Biochemist: The target is the bacterial acyl-CoA thioester hydrolase YbgC: MPKSDFQFLHRLRVRWSEADMQGIVFNGHYLTYADVALTEYWRAIGYPYPSSIERLGVDWLVVKATLEYHAPARYDDELEIGVRVGRVGNSSIRFLLEMYRGETHLIDGEIIYVTVDPSTHAPVRVPQALRQAFGLPEGPTLPPPT

The starting antibody Fv, numbered sequentially along each chain (H: heavy, L: light; target residues take no prefix), is: VH: EVQLVESGGGLIQPGGSLRLSCAASGLTGDPSGDSWVRQAPGKGLEWVSVIEDYGATGYADSVKGRFTISRDNSKNTLYLQMNSLRAEDTAVYYCARQGRFDRSWGQGTLVTVSS VL: DIQMTQSPSSLSASVGDRVTITCQASQDINYDVNWYQQKPGKAPKLLIYDANILHTGVPSRFSGSGSGTDFTFTISSLQPEDIATYYCQQYRKLPFTFGQGTRLEIK

In silico complex, binder last:
């Protein structure tokens, strides 16, 4: 999908320690970049981690991460990481990510979270407050805040 | 609109096995999960099993270890493998889809476990 | 497991009456309740989801309310075709339990 279709882009610069012996970002660091971008996405929609656990009554854990590498990033590249919600299941949230250097598409990512009971980690339904924050066209009418 | 059609029910002896199928047709969205629900004659509804969109499964305690839910997305078909059947498994079995826009039930298939 | 306690177990009312059925969850389930109608010999039909959202094509005389542990299903003016058994179901946590049902009859 075109970079311009992302409503949320996070920018970060590749640091010296992230480049490997081949002169490119070691493949594992892209998961860290995805996590950073997702952390800022959650903040941008009004649910920063971990303070939002109590407010929502749920925690969320990664259950699957998939990256596809099309081209490498290098030291001092400025990356733009697009984040969007691809699907929300009963207890799952599928995030889609694309990482760019300028207009060059470097990485595709898919990160699946499951919303869980904070004490037991058993899956629970994604709260309607989150579904509304993602901009989905469904959800109950919530009562006004007290 | 989604249509769900169950098949594979019938009469079976205790200890036997059956495999139920649920074929989905029509305009289907991305489902949040597919379920089996059963109703014993003259009784209420009992949730049996679910398969989530990311592949995780859940089972009622009464069927754990004996029943296996699965899905073939290429055929839009949900399955329930029922092993070690007992008389108390006698019920009409419904498949149900909990999608964004398609919260549909099939018409049910009767499973009778006769001792 | 989350138990759903539905009240009453059976109910008789006249055409035009306001009918109220309740479900109580054994723990907080936010808004994660479905309400179903089941007529004899038929599959259940979803009426209300997420506690208070009317499913597509369902008449506006049906409604739902509540959050947390206490949920209410209402028929504002009972019609002859509303003879059925009504069920609540939670889908907050596995297993996705049902209430025991309410048999509704018309006098």
């Amino acid at each position: 999908m075109p970079k311009s279709d992302f409503q949320f882009l996070h920018r970060l610069r590749v640091r010296w320690s992230e480049a490997d012996m081949q002169g490119i970002v070691f493949n594992g660091h892209y998961l860290t970049y995805a996590d950073v971008a997702l952390t800022e996405y959650w903040r941008a929609i009004g649910y920063p981690y971990p303070s939002s656990i109590e407010r929502l009554g749920v925690d969320w854990l990664v259950v699957k991460a998939t990256l596809e590498y099309h081209a490498p990033a290098r030291y001092d590249d400025e990356l733009e990481i697009g984040v969007r919600v691809g699907r929300v299941g009963n207890s799952s949230i599928r995030f889609l990510l694309e990482m760019y250097r300028g207009e060059t598409h470097l990485i595709d990512g898919e990160i699946i979270y499951v919303t869980v009971d904070p004490s037991t980690h058993a899956p629970v339904r994604v709260p309607q407050a989150l579904r509304q924050a993602f901009g989905l066209p469904e959800g109950p009418t919530l009562p006004p805040p007290t | 609109e989604v249509q769900l059609v169950e098949s594979g029910g019938g009469l079976i002896q205790p200890g036997g096995s059956l495999r139920l199928s649920c074929a989905a047709s029509g305009l289907t969205g991305d489902p949040s999960g597919d379920s089996w629900v059963r109703q014993a004659p003259g009784k209420g509804l009992e949730w049996v099993s679910v398969i989530e969109d990311y592949g995780a499964t859940g089972y009622a305690d009464s069927v754990k270890g004996r029943f296996t839910i699965s899905r073939d997305n290429s055929k839009n078909t949900l399955y329930l493998q029922m092993n070690s059947l007992r008389a108390e498994d006698t019920a009409v079995y419904y498949c149900a889809r909990q999608g964004r826009f398609d919260r549909s039930w099939g018409q049910g298939t009767l499973v009778t476990v006769s001792s | 497991d989350i138990q759903m306690t539905q009240s009453p177990s059976s109910l008789s009312a006249s055409v035009g009456d306001r009918v109220t059925i309740t479900c109580q969850a054994s723990q907080d389930i936010n808004y994660d309740v479905n309400w179903y109608q089941q007529k004899p010999g038929k599959a259940p039909k979803l009426l209300i989801y997420d506690a208070n959202i009317l499913h597509t094509g369902v008449p506006s005389r049906f409604s739902g309310s509540g959050s947390g542990t206490d949920f209410t299903f209402t028929i504002s003016s009972l019609q002859p075709e509303d003879i059925a058994t009504y069920y609540c179901q939670q889908y907050r946590k596995l297993p996705f339990t049902f209430g025991q049902g309410t048999r509704l009859e018309i006098k």

Structural biologist: All structures and binding changes here are computed predictions, not measurements.

Biochemist: The first candidate combines H:Glu52Ala, H:Arg100Gln and L:Asp50Gly. H:Glu52 grazes Asn90 and Ser91, H:Arg100 hydrogen-bonds to Pro137's backbone and lies against Glu138, and L:Asp50 salt-bridges Arg125. How does it compare with the start?

Structural biologist: It is predicted to bind worse, with no reliable pose. Lost charge pairing may contribute, but no single substitution can be blamed.

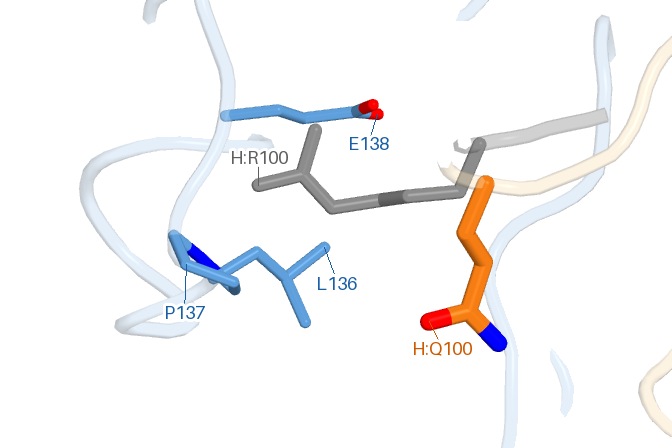
H:Arg100Gln overlaid on the earlier pose near Pro137 and Glu138, with the old side chain gray, the new orange and the target blue. Here and below, any dashes link polar atoms that lie close in one sampled model; the discussion ignores those that don't recur across predictions.

Biochemist: Would H:Arg100Val alone, at that CDR-H3 contact with Pro137 and Glu138, help or hurt?

Structural biologist: Hurt, by prediction, and the pose is uncertain. Valine presumably lacks arginine's reach and hydrogen-bonding side chain.

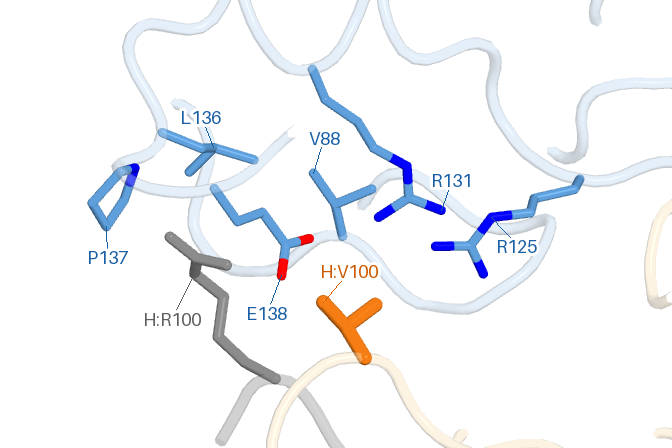
H:Arg100Val overlaid on the earlier pose near Pro137 and Glu138.

Biochemist: In CDR-H2, H:Tyr54 hydrogen-bonds to Ser91 and rests against Ser92 and Val114. Does H:Tyr54Val help or hurt?

Structural biologist: It hurts predicted binding badly, leaving no dependable pose. Valine is probably too small to cover that patch.

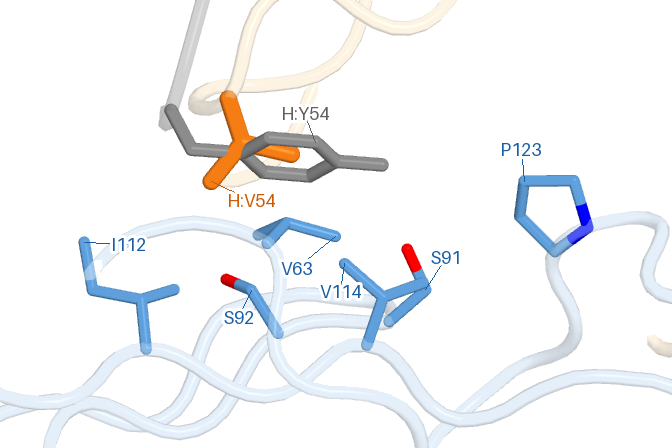
H:Tyr54Val near Ser91, Ser92 and Val114.

Biochemist: L:Asp32, in CDR-L1, presses against Arg125 and forms a salt bridge with it. How does L:Asp32Glu compare?

Structural biologist: Predicted binding is far worse, with no clear placement. The charge is unchanged, so the extra length may crowd Arg125.

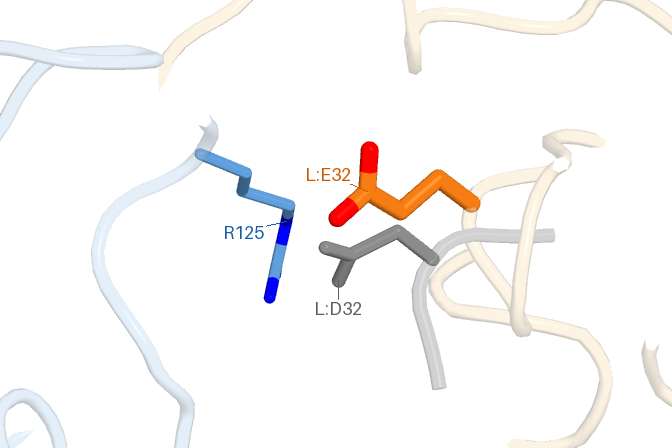
L:Asp32Glu beside Arg125.

Biochemist: H:Asp53 salt-bridges Arg87 and hydrogen-bonds to Ser92. Would H:Asp53Tyr help, together with H:Arg100Ile at Pro137 and L:Asp32Tyr at Arg125?

Structural biologist: It is expected to hurt severely, and no credible pose emerges. Losing salt bridges to both arginines while adding bulk could explain it, though the effects are inseparable.

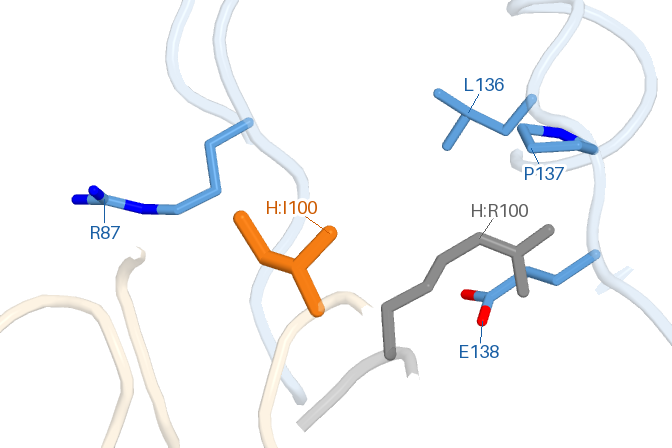
H:Arg100Ile overlaid on the earlier pose near Pro137 and Glu138.

Biochemist: Back at the Ser91, Ser92 and Val114 patch, does H:Tyr54Trp help or hurt?

Structural biologist: Neither, in the model, so tyrosine stays. Tryptophan keeps those contacts and reaches Val63 and Pro123, while the pose shifts and adds hydrogen bonds to Arg87 and Ser91. Either large aromatic seems to suit; the extra contacts bring no evident gain.

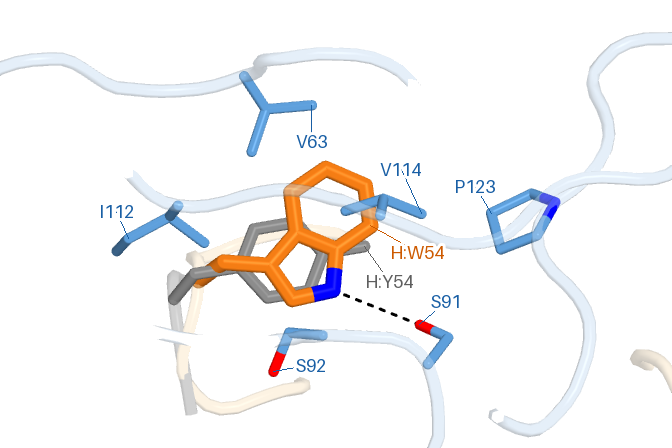
H:Tyr54Trp among Val63, Ser91, Ser92, Val114 and Pro123.

Biochemist: Next, H:Tyr54Arg at that patch joins L:Asn30Met and L:Tyr31His. L:Asn30 has no stable contact, and L:Tyr31 leans on Pro143. How does this compare with the working design?

Structural biologist: Far worse in predicted binding, without a trustworthy pose. Arginine may suit the partly hydrophobic patch poorly, but the light-chain substitutions could also be responsible.

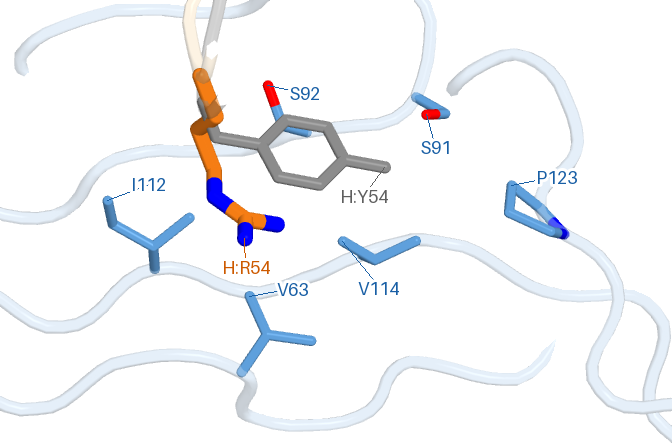
H:Tyr54Arg near Ser91, Ser92 and Val114.

Biochemist: In CDR-L3, L:Arg92 lies against Val124 and shares a backbone-to-backbone hydrogen bond with Arg125. Would L:Arg92Asp help or hurt?

Structural biologist: Hurt, the model says, and the pose is unresolved. A short carboxylate probably covers Val124 less well than arginine's long stem.

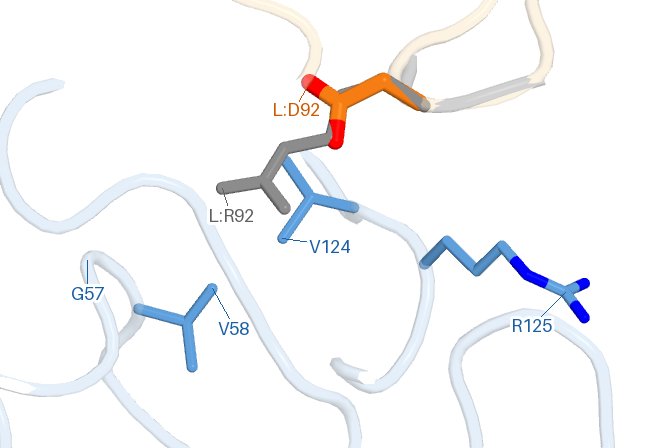
L:Arg92Asp overlaid on the earlier pose near Val124 and Arg125.

Biochemist: At the same Val124 contact, does L:Arg92Trp help or hurt?

Structural biologist: It hurts predicted binding, again with no firm pose. The broad double ring may not fit while the backbone pairs with Arg125.

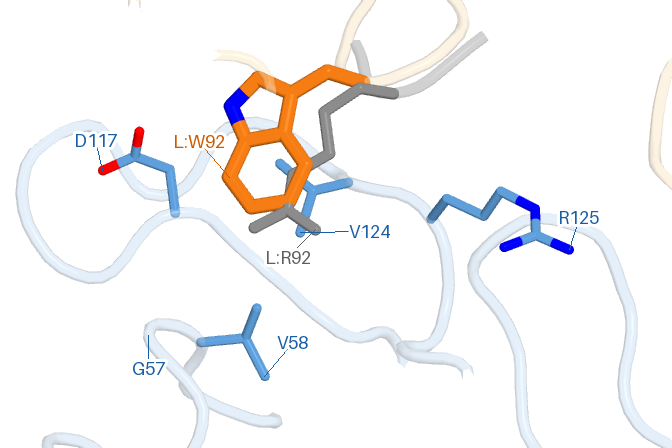
L:Arg92Trp near Val124 and Arg125.

Biochemist: H:Phe101, in CDR-H3, sits against Pro137. How does H:Phe101Val compare?

Structural biologist: It is predicted to bind comparably and isn't kept. Valine loses Pro137 and only brushes Glu138, suggesting the ring contributes little.

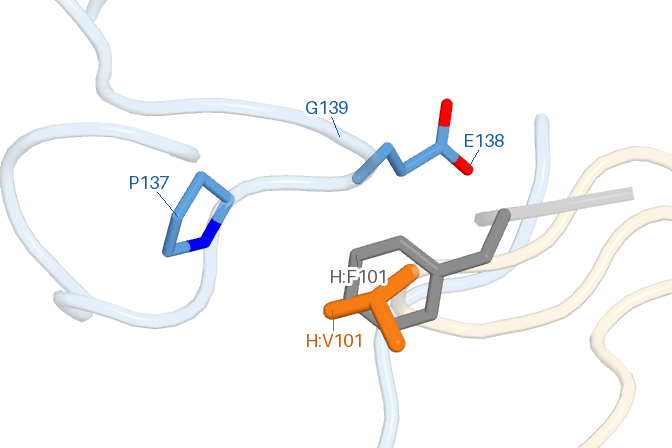
H:Phe101Val near Pro137 and Glu138.

Biochemist: Would L:Asp32Ser, at the salt bridge with Arg125, help or hurt?

Structural biologist: Neither, really, by prediction, so aspartate stays. Serine hardly reaches Arg125. Given the glutamate result, size seems to matter more than charge here, perhaps because L:Asp50 also pairs with that arginine.

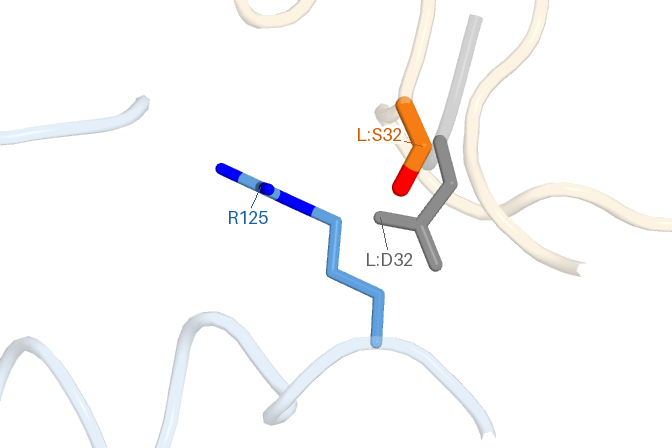
L:Asp32Ser beside Arg125.

Biochemist: H:Ala56, in CDR-H2, makes no lasting contact. Does H:Ala56Ile help or hurt?

Structural biologist: It helps predicted binding, and this becomes the working design. Isoleucine settles against Val114 and Pro123, probably burying hydrophobic surface alanine couldn't reach. H:Glu52 gains a hydrogen bond to Asn90, and H:Pro31 a backbone one to Arg87, though H:Tyr54 leaves Val114 and H:Asp53 loses its bond to Ser92.

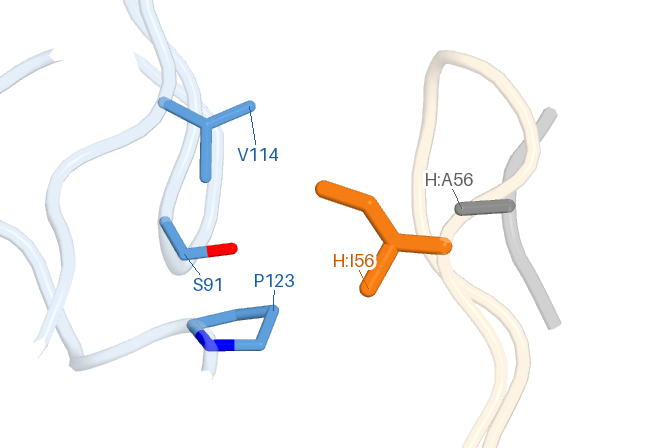
H:Ala56Ile near Val114 and Pro123.

Biochemist: Now H:Ser32 touches Gly89 and Asn90, H:Glu52 hydrogen-bonds to Asn90 and Ser91, and L:Asp50 pairs with Arg125. How does combining H:Ser32Arg, H:Glu52Lys and L:Asp50Pro compare?

Structural biologist: It is expected to bind far worse, with no convincing pose. Together they remove two acids and add two bases facing an arginine-bearing surface, a plausible collective cause.

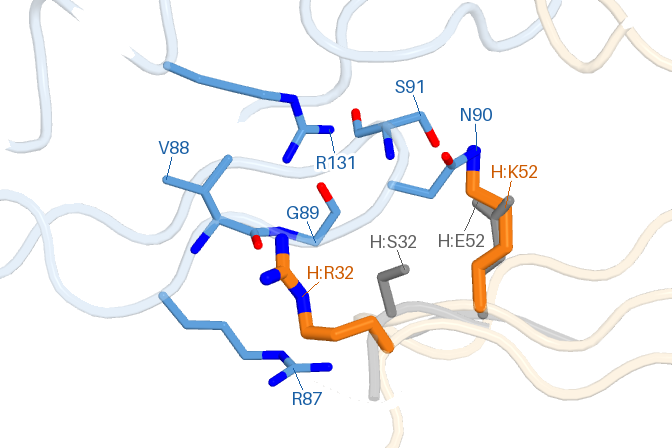
H:Ser32Arg and H:Glu52Lys overlaid on the earlier pose near Arg87, Gly89, Asn90 and Ser91.

Biochemist: H:Gly33, in CDR-H1, has no consistent contact. Would H:Gly33Phe help or hurt?

Structural biologist: Help, in the model, and it joins H:Ile56 in the working design. The ring lies against Asn90, likely filling space glycine left empty. The pose shifts, and H:Ser32 lets go of Gly89.

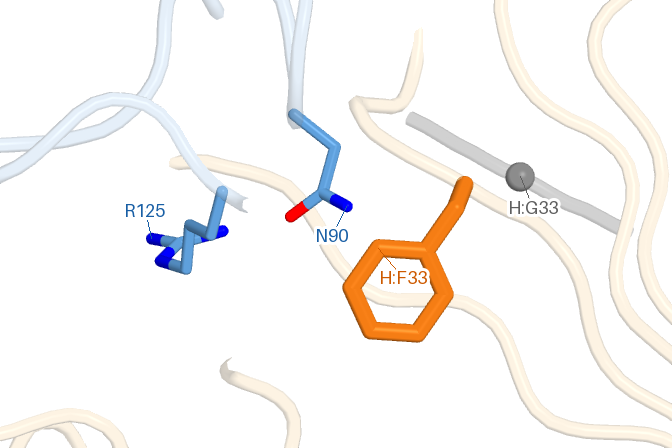
H:Gly33Phe near Asn90.

Biochemist: L:Asp32 still salt-bridges Arg125. In this background, does L:Asp32Ser help or hurt?

Structural biologist: Neither; predicted binding is similar, and aspartate remains. Serine just skims Arg125, while L:Asn30 gains a hydrogen bond to Gln128's backbone. Again, this salt bridge looks dispensable.

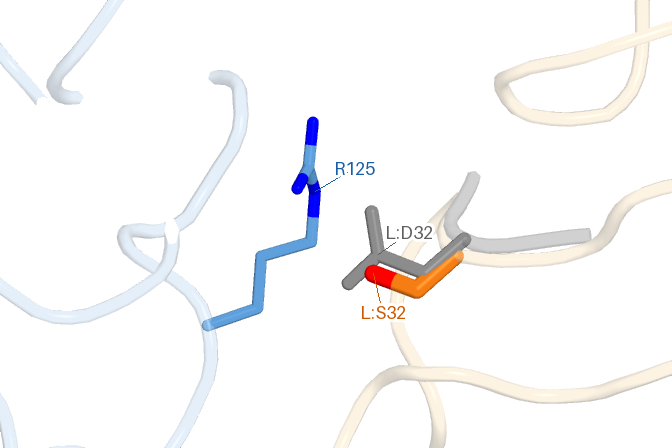
L:Asp32Ser beside Arg125.

Biochemist: L:Ile29 has no regular contact, L:Arg92 meets Val124 and Arg125's backbone, and L:Leu94 grazes Pro123. How does the candidate with L:Ile29Val, L:Arg92Tyr and L:Leu94Gln compare?

Structural biologist: It is predicted to bind better, and all three are kept. L:Tyr92 preserves both contacts; L:Val29 and L:Gln94 make no steady ones. The pose shifts: H:Glu52 bonds to Ser91's backbone, H:Pro31 trades its Arg87 hydrogen bond for packing, H:Asp30 loses a salt bridge to Arg87, and H:Ser32 leaves Asn90. Tyrosine may fit where tryptophan doesn't, but the contacts don't show which substitution brings the gain.

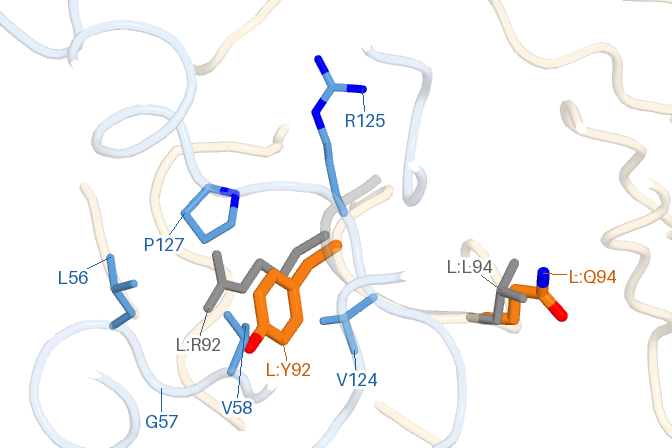
L:Arg92Tyr and L:Leu94Gln near Val124 and Arg125.

Biochemist: Which design is best overall?

Structural biologist: That one, carrying H:Gly33Phe, H:Ala56Ile, L:Ile29Val, L:Arg92Tyr and L:Leu94Gln. It is predicted to bind far better than the start, with a confidently modelled interface: VH: EVQLVESGGGLIQPGGSLRLSCAASGLTGDPSFDSWVRQAPGKGLEWVSVIEDYGITGYADSVKGRFTISRDNSKNTLYLQMNSLRAEDTAVYYCARQGRFDRSWGQGTLVTVSS VL: DIQMTQSPSSLSASVGDRVTITCQASQDVNYDVNWYQQKPGKAPKLLIYDANILHTGVPSRFSGSGSGTDFTFTISSLQPEDIATYYCQQYYKQPFTFGQGTRLEIK

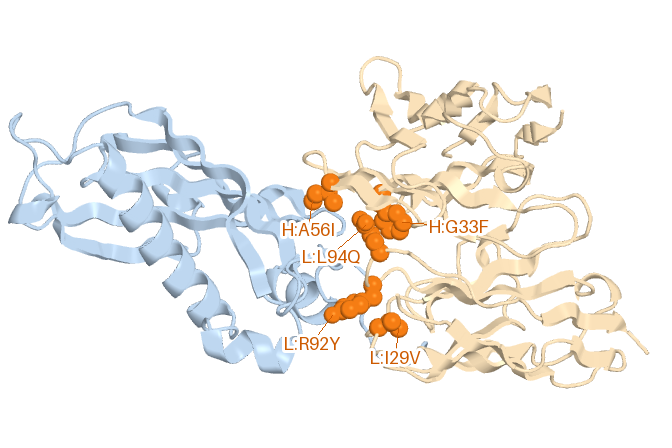
The final complex, target pale blue and binder pale orange, with side chains that differ from the start as orange spheres.

Biochemist: What does this target want from a binder?

Structural biologist: The predictions favor filling unused space with hydrophobic side chains: H:Phe33 against Asn90, and H:Ile56 against Val114 and Pro123. They favor a large aromatic at H:54, finally resting on Ser92 and Ile112, and arginine at H:100 along Pro137 and Glu138. H:Glu52 hydrogen-bonds to Asn90 and Ser91, and H:Asp53 pairs with Arg87, though neither is tested alone.

On the light chain, L:Asp32 and L:Tyr91 meet Arg125, L:Lys93 pairs with Asp117, and tyrosine or arginine at L:92 covers Val124 while its backbone bonds to Arg125. L:32 is best kept short, as aspartate or serine. The predictions disfavor glutamate there, valine at H:54 or H:100, aspartate or tryptophan at L:92, and combinations that strip away several acids facing the target.